Researcher: The target is the toxin-antitoxin biofilm protein TabA, from an unclassified Candidatus Hydrogenedentes organism.

Target sequence: MIVDVFTNWNFYYPGNAVWRCAFEYLKSLTPDSEPGEMLSILDDRVKGRVMRYDTVTVENSVLEAHDRYLDIQMSLVNTECIDWFPRATLTVKTPYNPESDALFFERPENGAIRITNRPGIFTVLFPQDAHAPQLRCDATPGWVKKVVVKVKLTALQGV

Starting minibinder, 92 residues: QLKSLSKVELKVEVLKKLVQAIKGEISFDDIFDEVMEFDHESRKIMLDYLQLQFKLFQKSGRNGMTAKQMAELQKLIDDLQKEVDEEDEEDQ

The two are predicted to dock like this:
């Protein structure tokens, strides 16, 4: 897992064009960017989507991980919390679906690490990073506009 | 010496320049000049990708661009298309 300020983006995969593509897309976004469908930014290697939704309680949250893509999650407006668990310690609830690149877990009663994902911060979630996003961590306002970028893991190894 | 750039590197380079222009760090004319430093085949790749990005900007409703900037981007695309078309005619 990575949690860092936006200006440190190039520390992790310096010289990788696919990584740079993801952050050029993120740089193009503003608080006024429109929510929409997942867009192909660079073929199947970099995808991005702006979303807007009401934050949820832990009881209504979903704990997930991915196998083929990492997530880069960044708030554009307001704040959400993301609960993190080491995937290897979890019990699978819903098995992996290759069409959605997702599987889901039973949430443990304790042991979450909570990330406050506010504007200016980015969070990277690798396949070993089980996460429950969209959480209410502040009472007001109860909504967030965020971007999710998906980067194909094999593209980071070969570029 | 000119750098050897893959198709992916060409696309990401033009995306970088476009983002810089949207932020006011360079002009759209600077993008034209930089694209013209590449060979004919590279310019075609960069132009095709730039047209795709313009279409996505229109569909996604990205509010980071002013009406003036959208007009400048359209002019850049038209100018580059003219150069590519003239070069293709010369190759006949």
């Amino acid at each position: 897992m990575i949690v860092d300020v936006f200006t440190n983006w190039n520390f992790y995969y310096p010289g990788n064009a696919v990584w740079r593509c993801a952050f050029e897309y993120l740089k193009s976004l503003t608080p006024d960017s429109e929510p929409g469908e997942m867009l192909s930014i660079l073929d199947d290697r970099v995808k991005g989507r702006v979303m807007r939704y009401d934050t949820v309680t832990v009881e209504n949250s979903v704990l997930e991980a991915h196998d083929r893509y990492l997530d880069i999650q960044m708030s554009l407006v307001n704040t959400e919390c993301i609960d993190w668990f080491p995937r290897a310690t979890l019990t699978v609830k819903t098995p992996y679906n290759p069409e959605s690149d997702a599987l889901f877990f039973e949430r443990p009663e304790n042991g979450a690490i909570r990330i406050t994902n506010r504007p200016g911060i980015f969070t990277v979630l690798f396949p070993q990073d089980a996460h429950a996003p969209q959480l209410r961590c502040d009472a007001t306002p109860g909504w967030v506009k965020k971007v999710v970028v998906k980067v194909k893991l094999t593209a980071l190894q070969g570029v | 010496q000119l750098k050897s750039l893959s198709k992916v590197e060409l696309k990401v380079e033009v995306l970088k320049k476009l983002v810089q222009a949207i932020k006011g760090e360079i002009s759209f004319d600077d993008i034209f000049d930089e694209v013209m430093e590449f060979d004919h085949e590279s310019r075609k790749i960069m132009l095709d990708y730039l047209q795709l990005q313009f279409k996505l900007f229109q569909k996604s409703g990205r509010n980071g661009m002013t009406a003036k900037q959208m007009a400048e981007l359209q002019k850049l695309i038209d100018d580059l298309q003219k150069e590519v078309d003239e070069e293709d005619e010369e190759d006949q």

Where does it sit?

Modeller: Against the target's helical stretch from A17 to S28 and the neighbouring strand around I41 and L42. The binder's helix 1 makes most contacts, while its Y49, in helix 3, hydrogen-bonds to the target's I41 backbone. All structures and binding effects here are computed and have not been tested experimentally.

Researcher: If N63M were made in the binder, would binding suffer?

Modeller: No, predicted binding improves. In this binder loop, asparagine only grazes the target's E34, whereas methionine rests against S28. A flexible, nonpolar side chain probably buries more surface there. This becomes the best design so far.

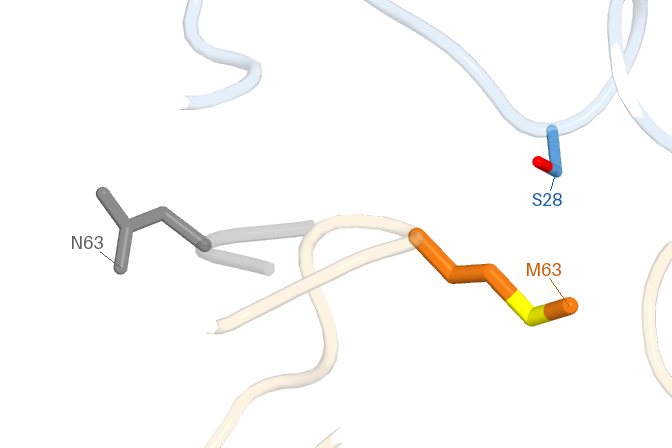
N63M beside target S28, with the old binder laid onto the new pose, the old side chain gray, the new orange and target residues blue. Here and below, any dashes link polar atoms that lie close in one sampled model; only those that persist from model to model count as bonds in the text.

Researcher: What is your best estimate: does M63K strengthen, weaken or preserve binding?

Modeller: It weakens it greatly, by this estimate. Methionine lay against the target's S28, but with lysine no reliable pose emerges. The two are similar in length, so burying a charge may be the difficulty. M63 stays.

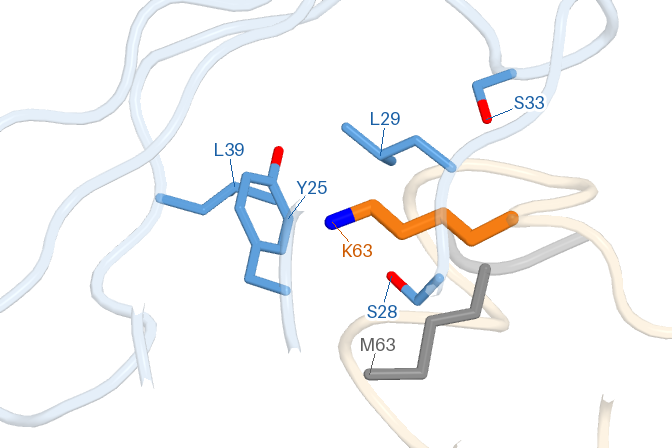
M63K with target Y25, S28, L29, S33 and L39.

Researcher: Does K16A/L52V compromise recognition of the target?

Modeller: No, predicted recognition improves greatly. Position 16 in helix 1 touches the target's E24 before and after, and position 52 in helix 3 has no lasting contact either way. The binder's K23 slips off K27, but its Q53 gains a hydrogen bond to the S40 backbone, and its L56 and F57 meet L39. Smaller side chains may let helix 3 settle onto the strand, though neither mutation can be credited alone. Both carry forward.

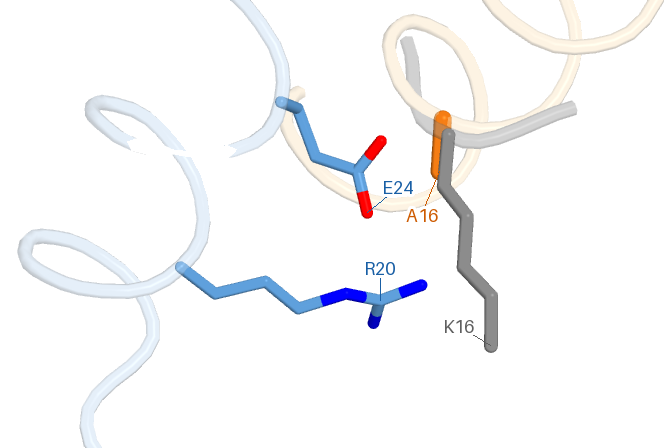
K16A with target R20 and E24.

Researcher: After K23W/Q53T, does the binder bind more or less avidly?

Modeller: Apparently neither; modelled binding is about unchanged. Where lysine brushed the target's K27, tryptophan hydrogen-bonds to its backbone and touches T30. The shorter threonine loses the bond to S40. The pose shifts, with the binder's L56 reaching I41 and its F57 leaving L39. Gains and losses may cancel, and neither mutation is kept.

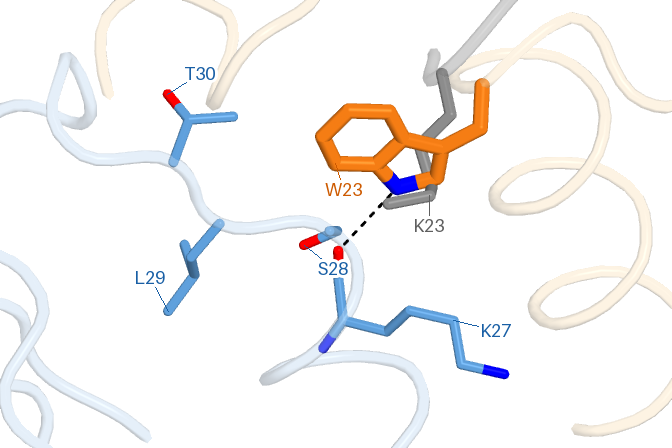
K23W with target K27, S28, L29 and T30.

Researcher: Categorise L15F/I77V: affinity-enhancing, affinity-reducing or affinity-neutral.

Modeller: Affinity-enhancing, as predicted. Leucine in helix 1 met the target's C21 and E24; phenylalanine also reaches Y25 and I41, spanning helix and strand. The binder's K11 gains a salt bridge to D43, V12 reaches L42 and K23 regains K27, although V19 leaves K27 and M63 leaves S28. Position 77, in helix 4, has no stable target contact, so the ring is the likelier cause, but the pair is not separated. Both join the best design so far.

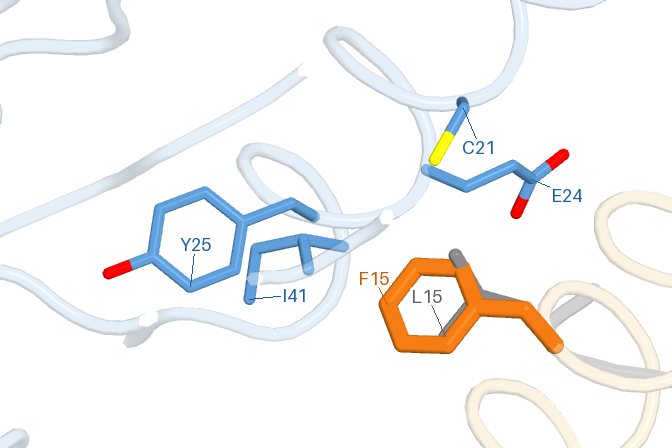
L15F with target C21, E24, Y25 and I41.

Researcher: Is the F15L/M63S variant predicted to bind more strongly?

Modeller: No, more weakly. Leucine retains only the target's E24 from the ring's contacts. Methionine had come to rest on Y25, while serine merely skims S28 and S33. The binder's K11 also loses its salt bridge. Both mutations remove nonpolar bulk, so either could contribute, and both are dropped.

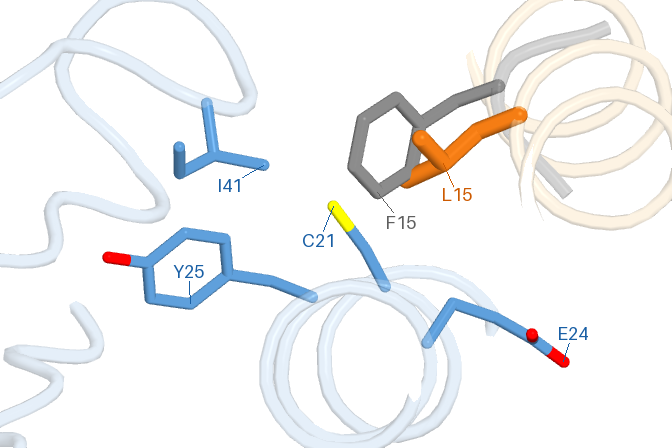
F15L with target C21, E24, Y25 and I41.

Researcher: Would binding suffer with E13D/V19Q?

Modeller: Yes, severely, in the prediction. Aspartate preserves the salt bridge to the target's R20, while glutamine keeps valine's contact with S28 but loses E24. The binder's V12 also leaves L42, and its F15 leaves C21. A shorter acid or a longer polar neighbour could unseat helix 1. Neither is adopted.

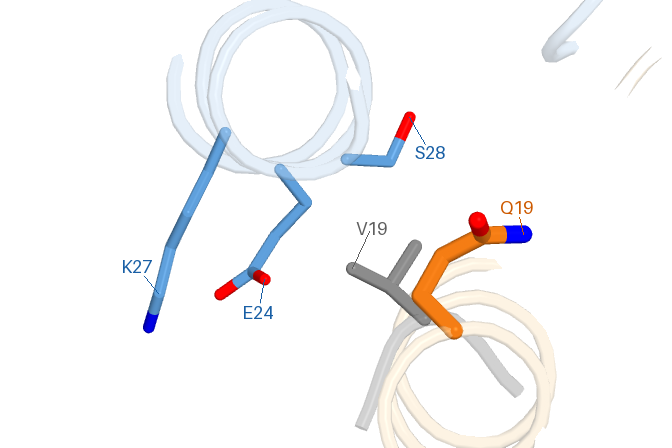
V19Q with target E24, K27 and S28.

Researcher: How do you estimate E9Q affects binding?

Modeller: It preserves it, by this estimate. Either side chain, early in helix 1, only grazes the target's A17, so the charge seems dispensable. The binder's M63 picks up L39 as L56 lets go of it, and K23 leaves K27. E9 stays.

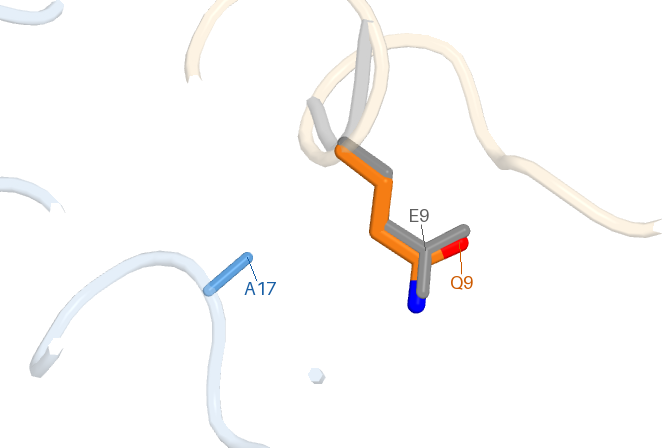
E9Q with target A17.

Researcher: Is recognition compromised by V8P/E13Y?

Modeller: Yes, heavily, according to the model. The binder adopts a different pose: valine lay lightly against the target's A17, V18, L42 and R45, whereas proline sits on S28. Tyrosine forfeits the salt bridge to R20. Proline may distort helix 1, or the lost charge pair may matter, or both. The design is set aside.

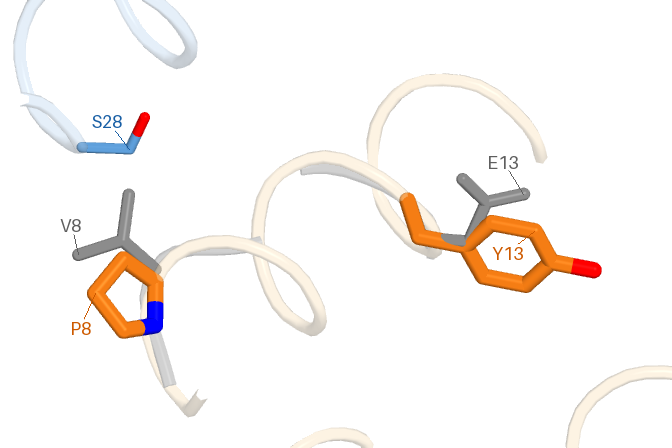
V8P/E13Y with target S28, the old binder laid onto the new pose.

Researcher: With V12L/K23Q, is binding more or less avid?

Modeller: Far less avid, the prediction suggests, with no trustworthy pose. Valine nestled among the target's A17, R20, C21 and L42, and lysine touched K27. Since position 23 has accepted tryptophan in another pairing, I suspect leucine overfills valine's space, though that is not isolated. Neither carries forward.

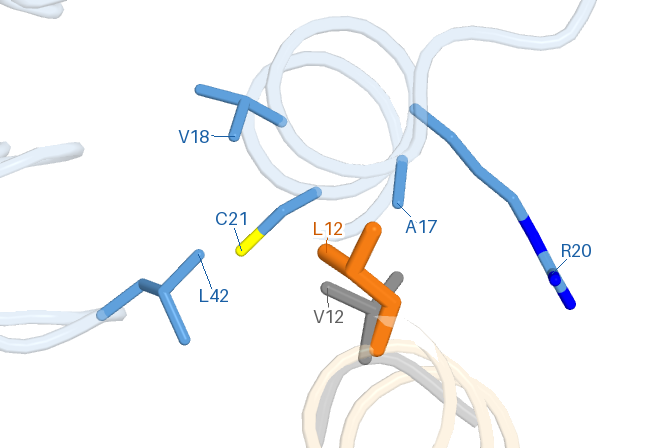
V12L with target A17, V18, R20, C21 and L42, the variant laid onto the earlier design's pose.

Researcher: Which category does F15L/M63L fall into?

Modeller: Affinity-reducing, as computed. L63 keeps methionine's contact with the target's Y25 and adds S28, but L15 again holds only E24, and the binder's K11 loses its salt bridge. A decline even with a nonpolar residue at 63 points toward the missing ring. F15 and M63 remain.

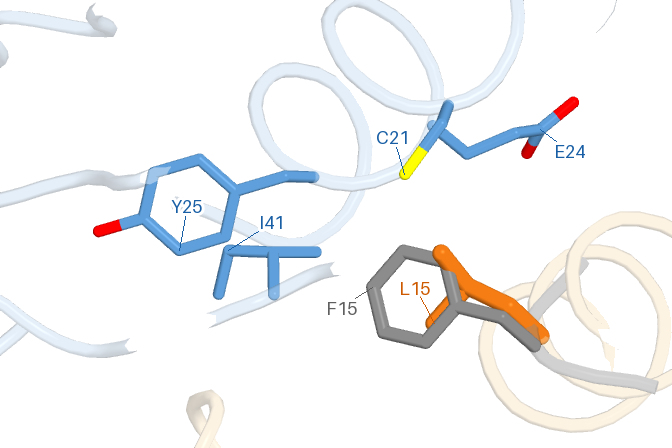
F15L with target C21, E24, Y25 and I41.

Researcher: Is E9Y/A16L predicted to bind more strongly?

Modeller: No, much more weakly. Tyrosine lies more fully against the target's A17, and leucine adds R20 to alanine's E24 contact. Yet the binder's V12 and E13 both lose R20, and its V19 loses E24. Added bulk at either position may prop helix 1 away, so the best design so far stands.

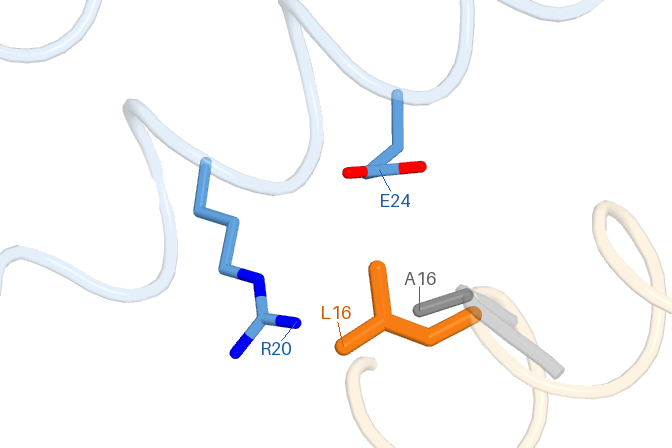
A16L with target R20 and E24.

Researcher: If A16G were made, would binding suffer?

Modeller: No, it is expected to hold steady. Alanine rested on the target's E24, while glycine scarcely reaches R20 or E24, and the binder's K23 leaves K27. The methyl group seems to contribute little, consistent with this position mainly needing to leave room. A16 is retained.

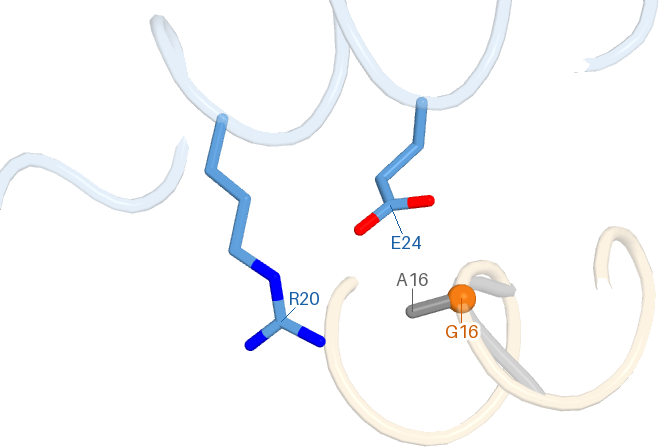
A16G with target R20 and E24.

Researcher: Does F15G strengthen, weaken or preserve binding?

Modeller: It weakens it drastically, by this estimate, leaving no credible pose. Glycine removes the ring that spanned the target's C21, E24, Y25 and I41, and may also loosen helix 1. This lone mutation supports F15 as an anchor, and F15 stays.

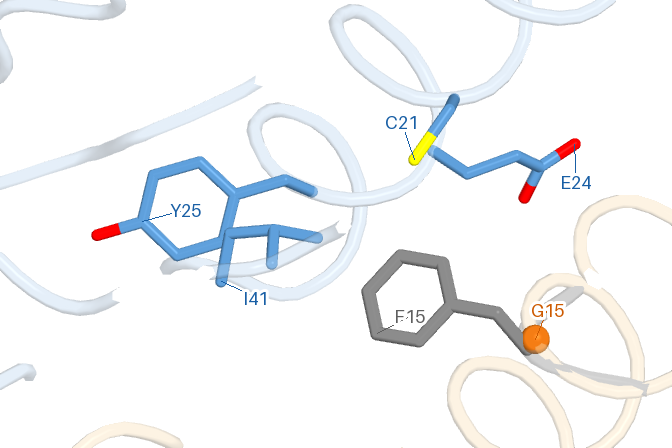
F15G with target C21, E24, Y25 and I41, the variant laid onto the earlier design's pose.

Researcher: Does Y49M compromise recognition?

Modeller: No, modelled recognition is essentially unaffected. Methionine gives up tyrosine's hydrogen bond to the target's I41 backbone and leans on L42. The binder's Q53 switches from the S40 backbone to that of I41, perhaps compensating, while K11 loses its salt bridge and V12 leaves L42. Y49 is kept.

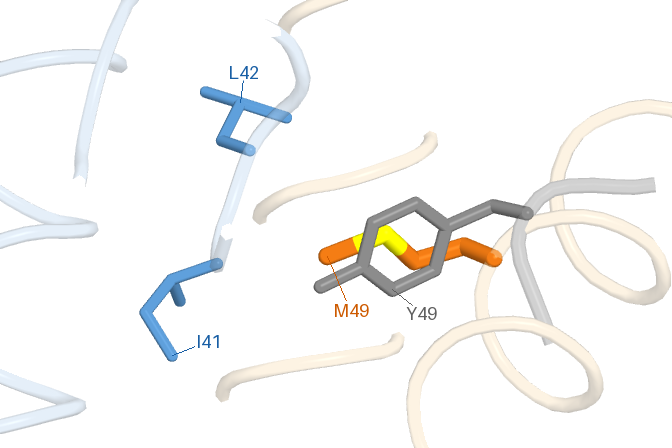
Y49M with target I41 and L42.

Researcher: After E9I, does it bind more or less avidly?

Modeller: Less avidly, the model indicates. Isoleucine, like glutamate, only brushes the target's A17. The binder's L56 loses L39, but that also happens with E9Q, so the contacts do not explain the decline. E9 remains.

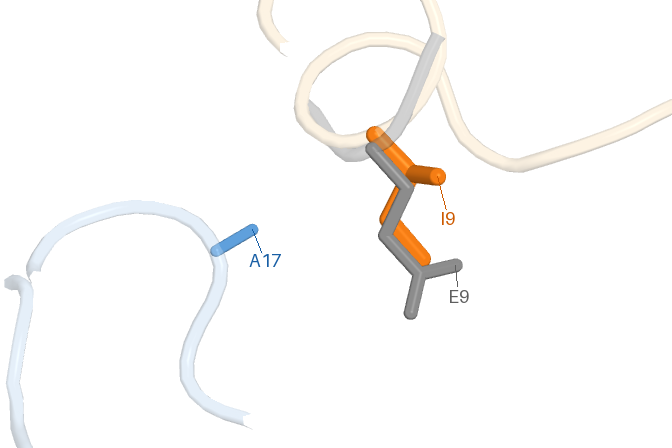
E9I with target A17.

Researcher: Which design is best overall?

Modeller: The one carrying L15F/K16A/L52V/N63M/I77V. It has a confidently modelled interface and is predicted to bind far better than the start.

Final sequence: QLKSLSKVELKVEVFAKLVQAIKGEISFDDIFDEVMEFDHESRKIMLDYLQVQFKLFQKSGRMGMTAKQMAELQKLVDDLQKEVDEEDEEDQ

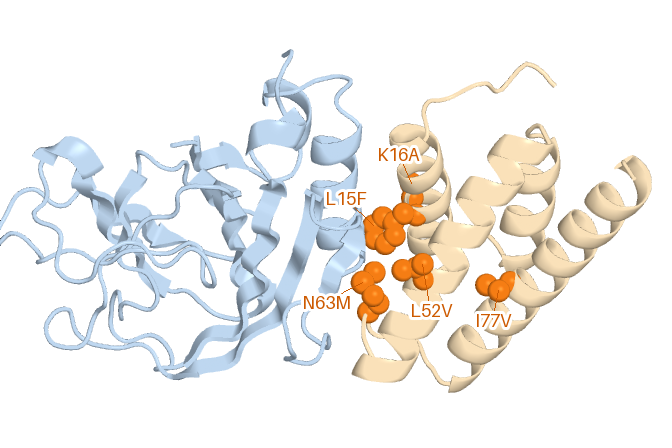
The final complex, with the target pale blue, the binder pale orange and side chains that differ from the start as orange spheres.

Researcher: What does this target want from a binder?

Modeller: On the binder's helix 1, the predictions favor an aromatic ring at 15, bridging the target's helix and strand, and a small residue at 16. They also favor keeping compact valines at 12 and 19 and an E13 salt bridge to the target's R20, though that evidence comes from paired mutations. Helix 3 lines the target's strand with backbone hydrogen bonds from Y49 and Q53 and nonpolar contacts from L56 and F57, with some room for substitution. The loop favors methionine at 63, against the target's Y25, and position 9 suits glutamate or glutamine.

The predictions argue against shrinking 15, lysine at 63 and isoleucine at 9. Less certainly, they argue against proline at 8 and extra bulk at 12 or 16.